Student: The target is a bacterial DAHP synthase ferredoxin-like domain-containing protein: MLIVMKKGAGEEQLRQVKQYLVDHDFDFHQSTGANRTIIGVIGDTETVNCDELEAQDGVHVIFKIPEEK

The starting nanobody, numbered sequentially, is: QVQLVESGGGLVQAGGSLRLSCAASGRTDSIAAMGWFRQAQGKEREFVATIILDVDFPYYTNSVKGRFTISRDDATNTVYLQMNSLKPEDTAIYYCAAANGRRKIEVAHEDSYNYWGQGTQVTVSS

The predicted pose of the binder on its target:
């Protein structure tokens, strides 16, 4: 799963998304592209509540990517 | 409104290669992902490959990994599918698809894609 942040998302918005992931036993990897910050979620993303993540301040769009088997 | 036009299909022998093109026009700045689905005769349409445009992230179905490469040209709003080492089971109508920037996108599910091309036939003979 990839979380794409809004342009200009602040440190606090990034921190809140990361804290949400930690609180739900997910790991993550942050990547900063030319246009947007991306958070790649590591773990059992089938169990993630996408509605709660989309509601986090600074989140633009979430991509659900099938995990390899 | 987005319009998608596929090209590059045809007849090729097994082991051969083809490159499909999909040119997007219209309101293309709202497109979040572009990809390819295929439908063989008598089968349901299946996911092949997609690229997430904001982050240049490609994703492939397992049966085409290592053989197919999806890429884009930002200047022309065109996505390419380079298909190498083609097999008879790759024979299908290949559809280009595009997804709007919605709140969530399941990249391998047809329901995530709002715009569709008319399809281009790929036939791989043994």
């Amino acid at each position: 799963m990839l979380i794409v942040m809004k342009k200009g998302a602040g440190e606090e918005q990034l921190r809140q998304v990361k804290q949400y992931l930690v609180d739900h036993d997910f790991d993550f990897h942050q990547s900063t592209g030319a246009n947007r910050t991306i958070i790649g979620v590591i773990g059992d993303t089938e169990t993630v509540n996408c509605d709660e993540l989309e509601a986090q301040d600074g989140v633009h769009v979430i991509f659900k990517i099938p995990e390899e088997k | 409104q987005v319009q998608l036009v596929e090209s590059g299909g045809g007849l090729v022998q097994a082991g051969g290669s083809l490159r499909l093109s999909c040119a997007a026009s219209g309101r293309t700045d709202s497109i979040a992902a572009m990809g390819w689905f295929r439908q063989a005769q008598g089968k349901e349409r299946e996911f092949v490959a997609t690229i997430i445009l904001d982050v240049d992230f490609p994703y492939y179905t397992n049966s085409v990994k290592g053989r197919f490469t999806i890429s884009r040209d930002d200047a022309t709003n065109t996505v390419y599918l380079q298909m190498n080492s083609l097999k008879p089971e790759d024979t299908a109508i290949y559809y280009c698809a595009a997804a709007n920037g919605r709140r969530k996108i399941e990249v391998a599910h047809e329901d995530s894609y709002n715009y569709w091309g008319q399809g281009t036939q790929v036939t791989v003979s043994s």

Tutor: All structures and outcomes here are computed predictions, untested by experiment.

Student: What does D54E/F57T/Y59L/V107W do to the starting design?

Tutor: It ranks worse, and the model cannot place it reliably. At the start, the binder's CDR2 residue Asp54 forms a salt bridge with target Arg36, while its Phe57 and Tyr59 lie against target Ile65. In CDR3, binder Val107 meets target Phe63 and Ile65. Removing aromatic rings while adding a bulky tryptophan may spoil this hydrophobic fit, but no single substitution can be blamed.

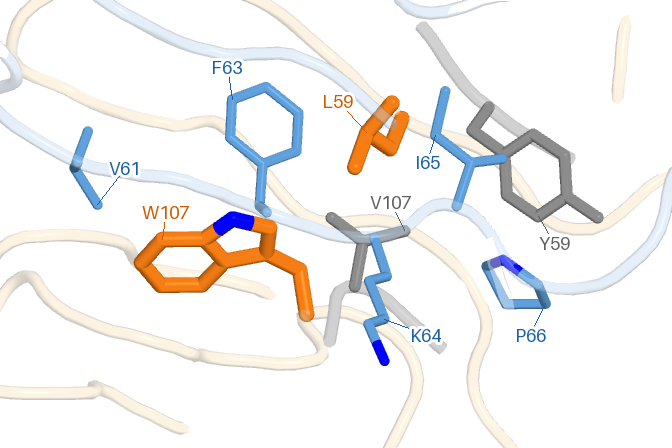
V107W and Y59L near target Phe63, Ile65 and Pro66, with old side chains gray, new ones orange and target residues blue. The close-ups each come from a single predicted structure, whose polar contacts are dashed; some don't hold up in repeat predictions, and the text doesn't count them.

Student: What about Y59N/R103D?

Tutor: The ranking is about the same, so the baseline stays. Binder Asn59 still reaches target Ile65 but loses the tyrosine's contact and hydrogen bond with Pro66, which binder Val107 now touches. In CDR3, Asp103 brings a like charge close to target Glu54, yet keeps the backbone hydrogen bond to target Ile62. That suggests the arginine's charge is dispensable here.

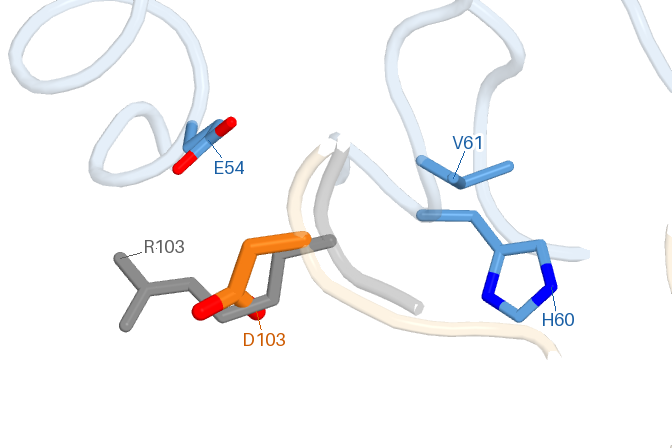
R103D beside target Glu54, His60 and Val61.

Student: And I52K/F57V/R102K/E106D?

Tutor: By the model, this variant is less likely to bind, and its position is uncertain. In the baseline, binder Ile52 rests on target Phe63, Phe57 covers target Leu2 and Ile65, and Glu106 lies along target Lys64. Binder Arg102 only grazes target Val61. Putting a charge against Phe63 and shrinking Phe57 are both plausible costs.

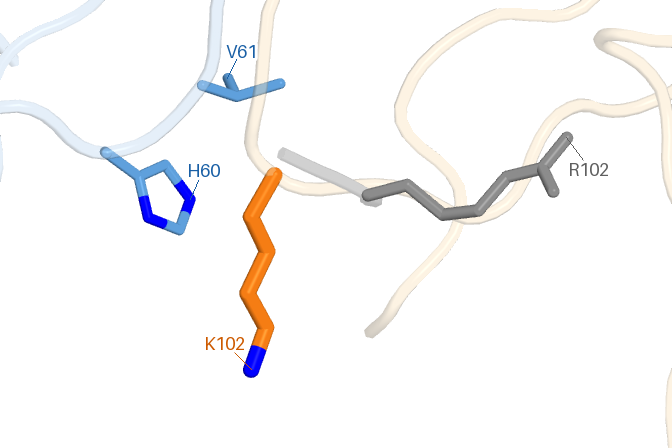
R102K near target His60 and Val61, with the variant laid onto the earlier design's pose.

Student: How does R103F fare alone?

Tutor: It ranks roughly level with the baseline, which is kept. Binder Arg103 lies against target Glu54, but the variant's placement is too uncertain to say what phenylalanine does there. The result tentatively agrees that arginine is not essential.

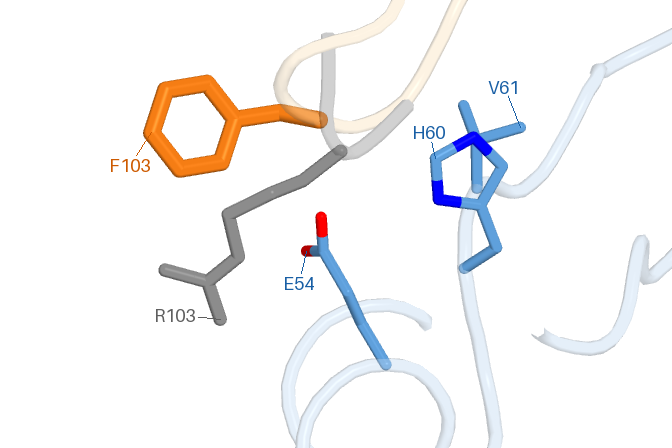
R103F near target Glu54, His60 and Val61.

Student: What happens with R103V/I105K?

Tutor: The ranking worsens, and no dependable arrangement emerges. Binder Ile105 normally sits on target Val61 and Phe63, while its backbone hydrogen-bonds to target Ile62 and Lys64, much as neighbouring strands pair in a sheet. Since position 103 has tolerated other changes, I suspect the lysine's charge on that hydrophobic surface, though it is not tested alone.

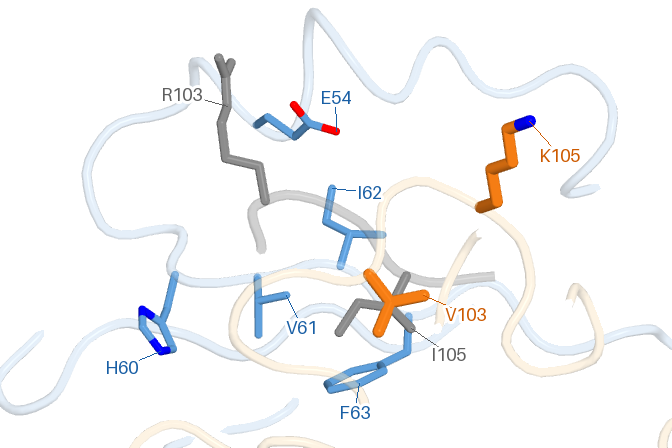
R103V and I105K near target Glu54, Val61 and Phe63, with the variant laid onto the earlier design's pose.

Student: Where does K104T/V107I land?

Tutor: It is more likely to bind, by the model, and becomes the baseline. Binder Lys104 touches only target Cys50. Thr104 also reaches Ile62 and Lys64, and hydrogen-bonds with target Glu54. Threonine offers a methyl and a hydroxyl, which seems to suit this partly polar spot. Binder Ile107 keeps the valine's contacts with a little more hydrophobic bulk, and binder Ala33 now meets target Phe63. Either substitution could account for the gain.

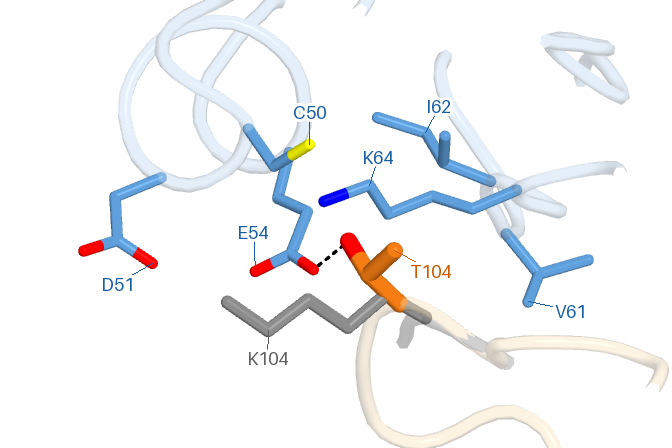
K104T among target Cys50, Glu54, Ile62 and Lys64.

Student: What does A32T do in CDR1?

Tutor: It ranks better and is carried forward. Binder Ala32 only skims target Val61 and Phe63, whereas Thr32 sits firmly against Val61, so the larger side chain probably fills a gap. CDR3 adjusts too: Arg103 gains hydrogen bonds to the backbone of target Glu54 and Val59, while Thr104 loses its Ile62 contact and its backbone hydrogen bond to target Glu54.

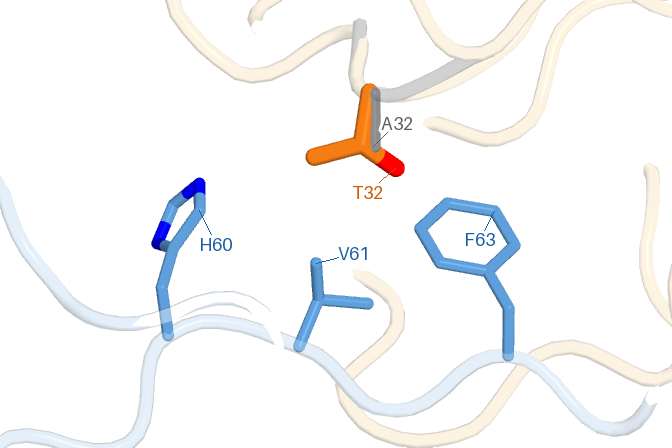
A32T beside target His60, Val61 and Phe63.

Student: How about T32V/T104M/E106D/I107W?

Tutor: That ranks far worse, with no trustworthy placement. The binder loses the hydroxyls of Thr32 and Thr104, the latter a likely partner for target Glu54. It also shortens Glu106, which forms a salt bridge with target Lys64 in the baseline. Tryptophan at 107 again accompanies a decline and may be too large, but again it comes with other changes.

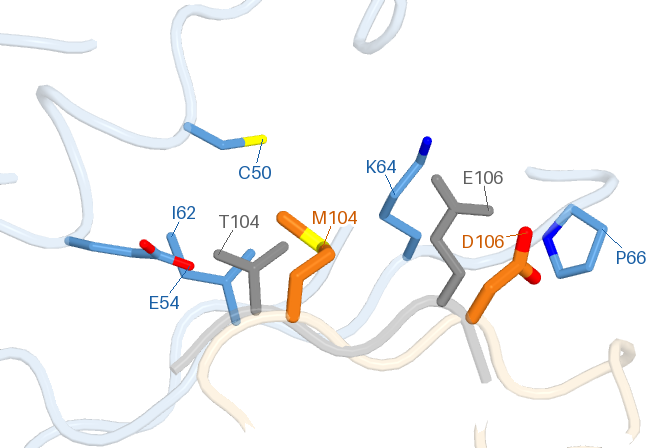
T104M and E106D near target Cys50, Glu54, Ile62 and Lys64.

Student: And Y59L/R103Q?

Tutor: The model finds it much less likely to bind. Binder Leu59 keeps target Ile65 but no longer reaches Pro66. Binder Gln103 makes only glancing contact, losing the arginine's hydrogen bonds to the backbone of target Glu54, Val59, His60 and Ile62. Thr104 regains its earlier contacts, apparently without compensating. Losing the backbone pairing with Ile62 may matter, since the tolerated Asp103 keeps it.

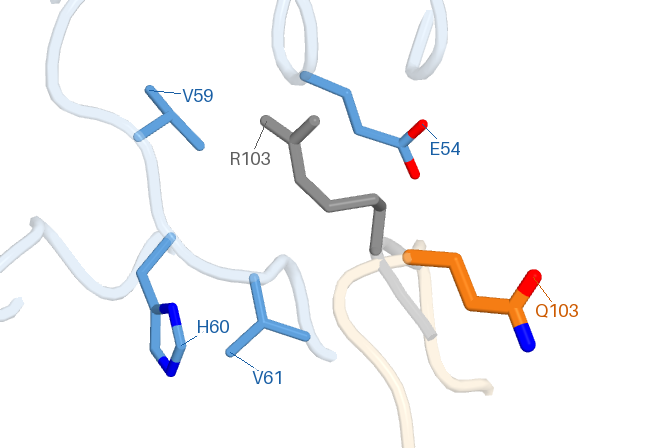
R103Q near target Glu54, Val59, His60 and Val61.

Student: What comes of Y59Q/I107K?

Tutor: It falls far down the ranking, and the model settles on no clear complex. Binder Tyr59 and Ile107 together cover target Phe63, Ile65 and Pro66. A polar amide and a charged amine are probably poor replacements on so hydrophobic a surface.

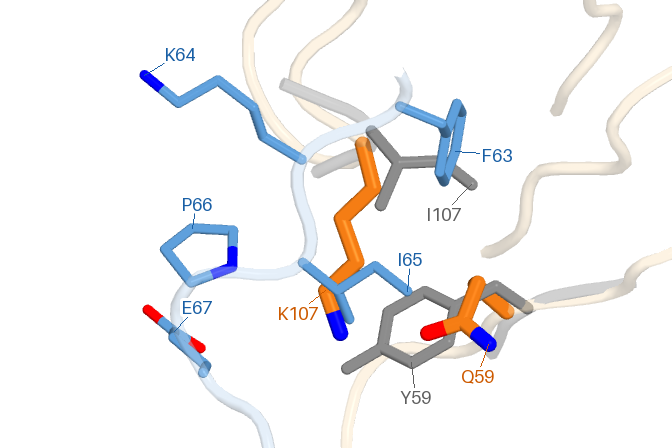
I107K and Y59Q near target Phe63, Ile65 and Pro66.

Student: What is the result of I52L/D54E/R103G/N114D?

Tutor: This variant ranks better and takes over as the baseline. Binder Leu52 stays on target Phe63. The binder's longer Glu54 keeps the salt bridge with target Arg36 and gains a hydrogen bond to His60, while losing a backbone bond to target Asn35. Binder Gly103 gives up the arginine's side-chain contacts but retains the backbone pairing with target Ile62. Position 114 in CDR3 makes no lasting contact before or after.

Elsewhere, binder Thr32 meets target Phe63 as Ala33 leaves it, and binder Phe57 and Thr104 touch target Ile65 and Ile62, respectively. The credit belongs to the set.

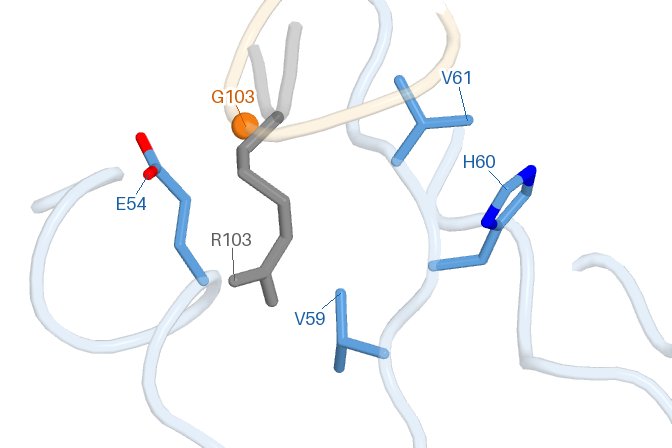
R103G near target Glu54, Val59, His60 and Val61.

Student: What does G103A change?

Tutor: The design becomes less likely to bind, by the model. Binder Ala103 keeps the bond to target Ile62 and adds contact with target Glu54, while binder Tyr59 loses its hydrogen bond to target Pro66. Glycine may allow a loop shape that suits this baseline, although the contacts do not establish that.

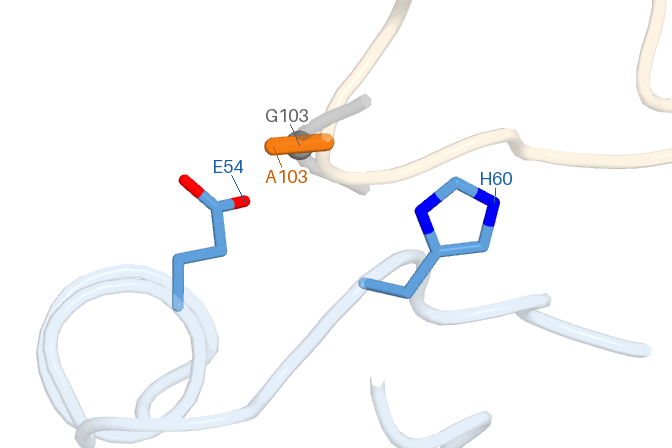
G103A beside target Glu54 and His60.

Student: How does V55F/G101Y/G103N/I107V compare?

Tutor: It ranks far worse, despite new contacts. In CDR2, Phe55 reaches target Val4 and Arg36 as well as the valine's partner, Ile38. In CDR3, Tyr101 lies against target His60 and Val61 and hydrogen-bonds to the His60 backbone, while Asn103 touches target Glu54. However, binder Val107 no longer reaches target Pro66, and binder Glu54 loses its bond to His60. Replacing both glycines may strain the loop, but the contacts alone do not explain so large a drop.

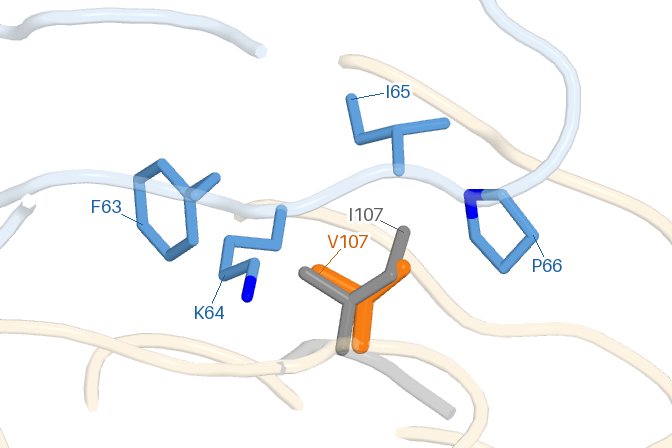
I107V beside target Phe63, Lys64, Ile65 and Pro66.

Student: And F57L/Y59W/E106S/I107L?

Tutor: That one ranks worse. Binder Leu57 leaves target Ile65 and only brushes Leu2. Binder Trp59 still covers target Ile65 and Pro66, but loses the tyrosine's hydrogen bond to the Pro66 backbone. Binder Ser106 cannot form the salt bridge with target Lys64, and binder Leu107 loses Pro66. These losses cluster on one stretch of the target and may add up.

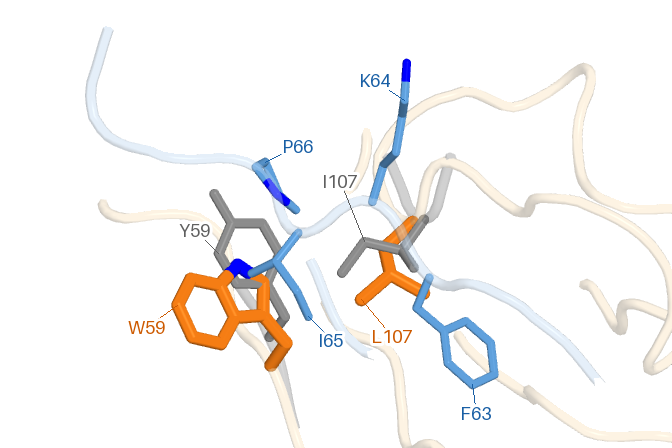
I107L and Y59W beside target Phe63, Ile65 and Pro66.

Student: What about G101L/T104I?

Tutor: The ranking hardly moves, so neither substitution is kept. Binder Leu101 makes fuller contact with target His60 and Val61. Binder Ile104 touches target Cys50, Asp51, Glu54 and Lys64, but loses the Ile62 contact and the threonine's hydrogen bond. Binder Glu54 and Ile107 also lose packing against target Arg36 and Pro66, respectively. Gains and losses may cancel, and the hydroxyl at 104 does not appear indispensable.

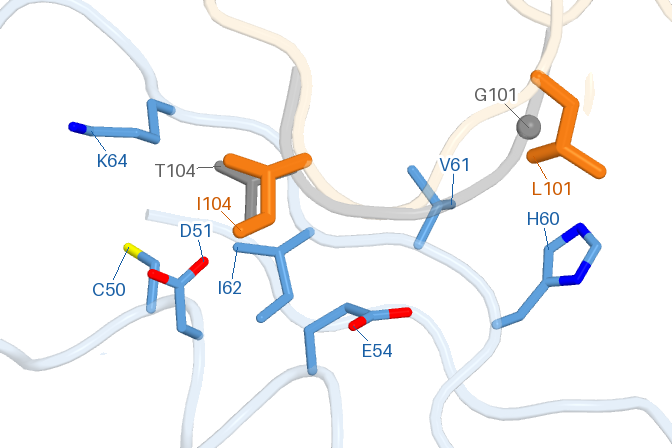
T104I and G101L near target Cys50, Asp51, Glu54, His60 and Val61.

Student: How does T32R/Y59W/G101N/R102F do?

Tutor: The model rates it less likely to bind. Binder Arg32 keeps contact with target Phe63, but brings a charge to that hydrophobic spot. Binder Trp59 again lacks the hydrogen bond to target Pro66. Binder Asn101 only grazes target Val61, and Phe102 loses even the arginine's faint contacts. Little is gained, though the cause cannot be isolated.

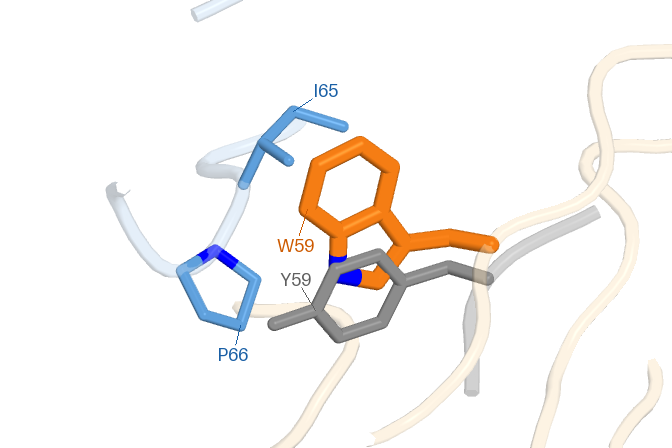
Y59W beside target Ile65 and Pro66.

Student: Which design is best overall?

Tutor: The one carrying A32T/I52L/D54E/R103G/K104T/V107I/N114D. It ranks far better than the start, and its predicted interface is moderately confident.

Its sequence is: QVQLVESGGGLVQAGGSLRLSCAASGRTDSITAMGWFRQAQGKEREFVATILLEVDFPYYTNSVKGRFTISRDDATNTVYLQMNSLKPEDTAIYYCAAANGRGTIEIAHEDSYDYWGQGTQVTVSS

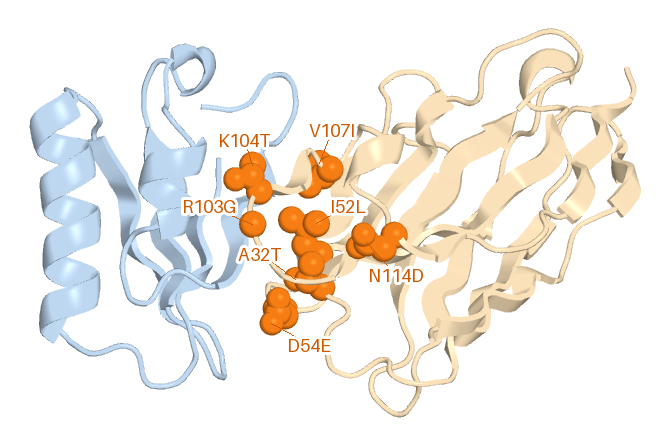
The whole final complex, with the target pale blue, the binder pale orange and side chains that differ from the start as orange spheres.

Student: So what does this target want from a binder?

Tutor: The predictions favor a CDR3 whose backbone pairs with target Ile62 and Lys64 through binder positions 103, 105 and 107. Around it, binder Leu52, Phe57, Tyr59, Ile105, Ile107 and Ala108 cover the hydrophobic surface of target Val61, Phe63, Ile65 and Pro66, with binder Val55 on target Ile38. Tyrosine at 59 also supplies a hydrogen bond.

At the edges, they favor glutamates at binder positions 54 and 106, facing target Arg36 and Lys64, and a compact branched residue such as threonine at 104. Only threonine at 32 and glycine at 103, each compared with alanine, show an advantage in isolation.

They argue against lysine at 52, 105 or 107, tryptophan at 59 or 107, and shrinking Phe57 or Glu106, although those warnings all come from combined substitutions. Extra contacts alone do not ensure a better ranking.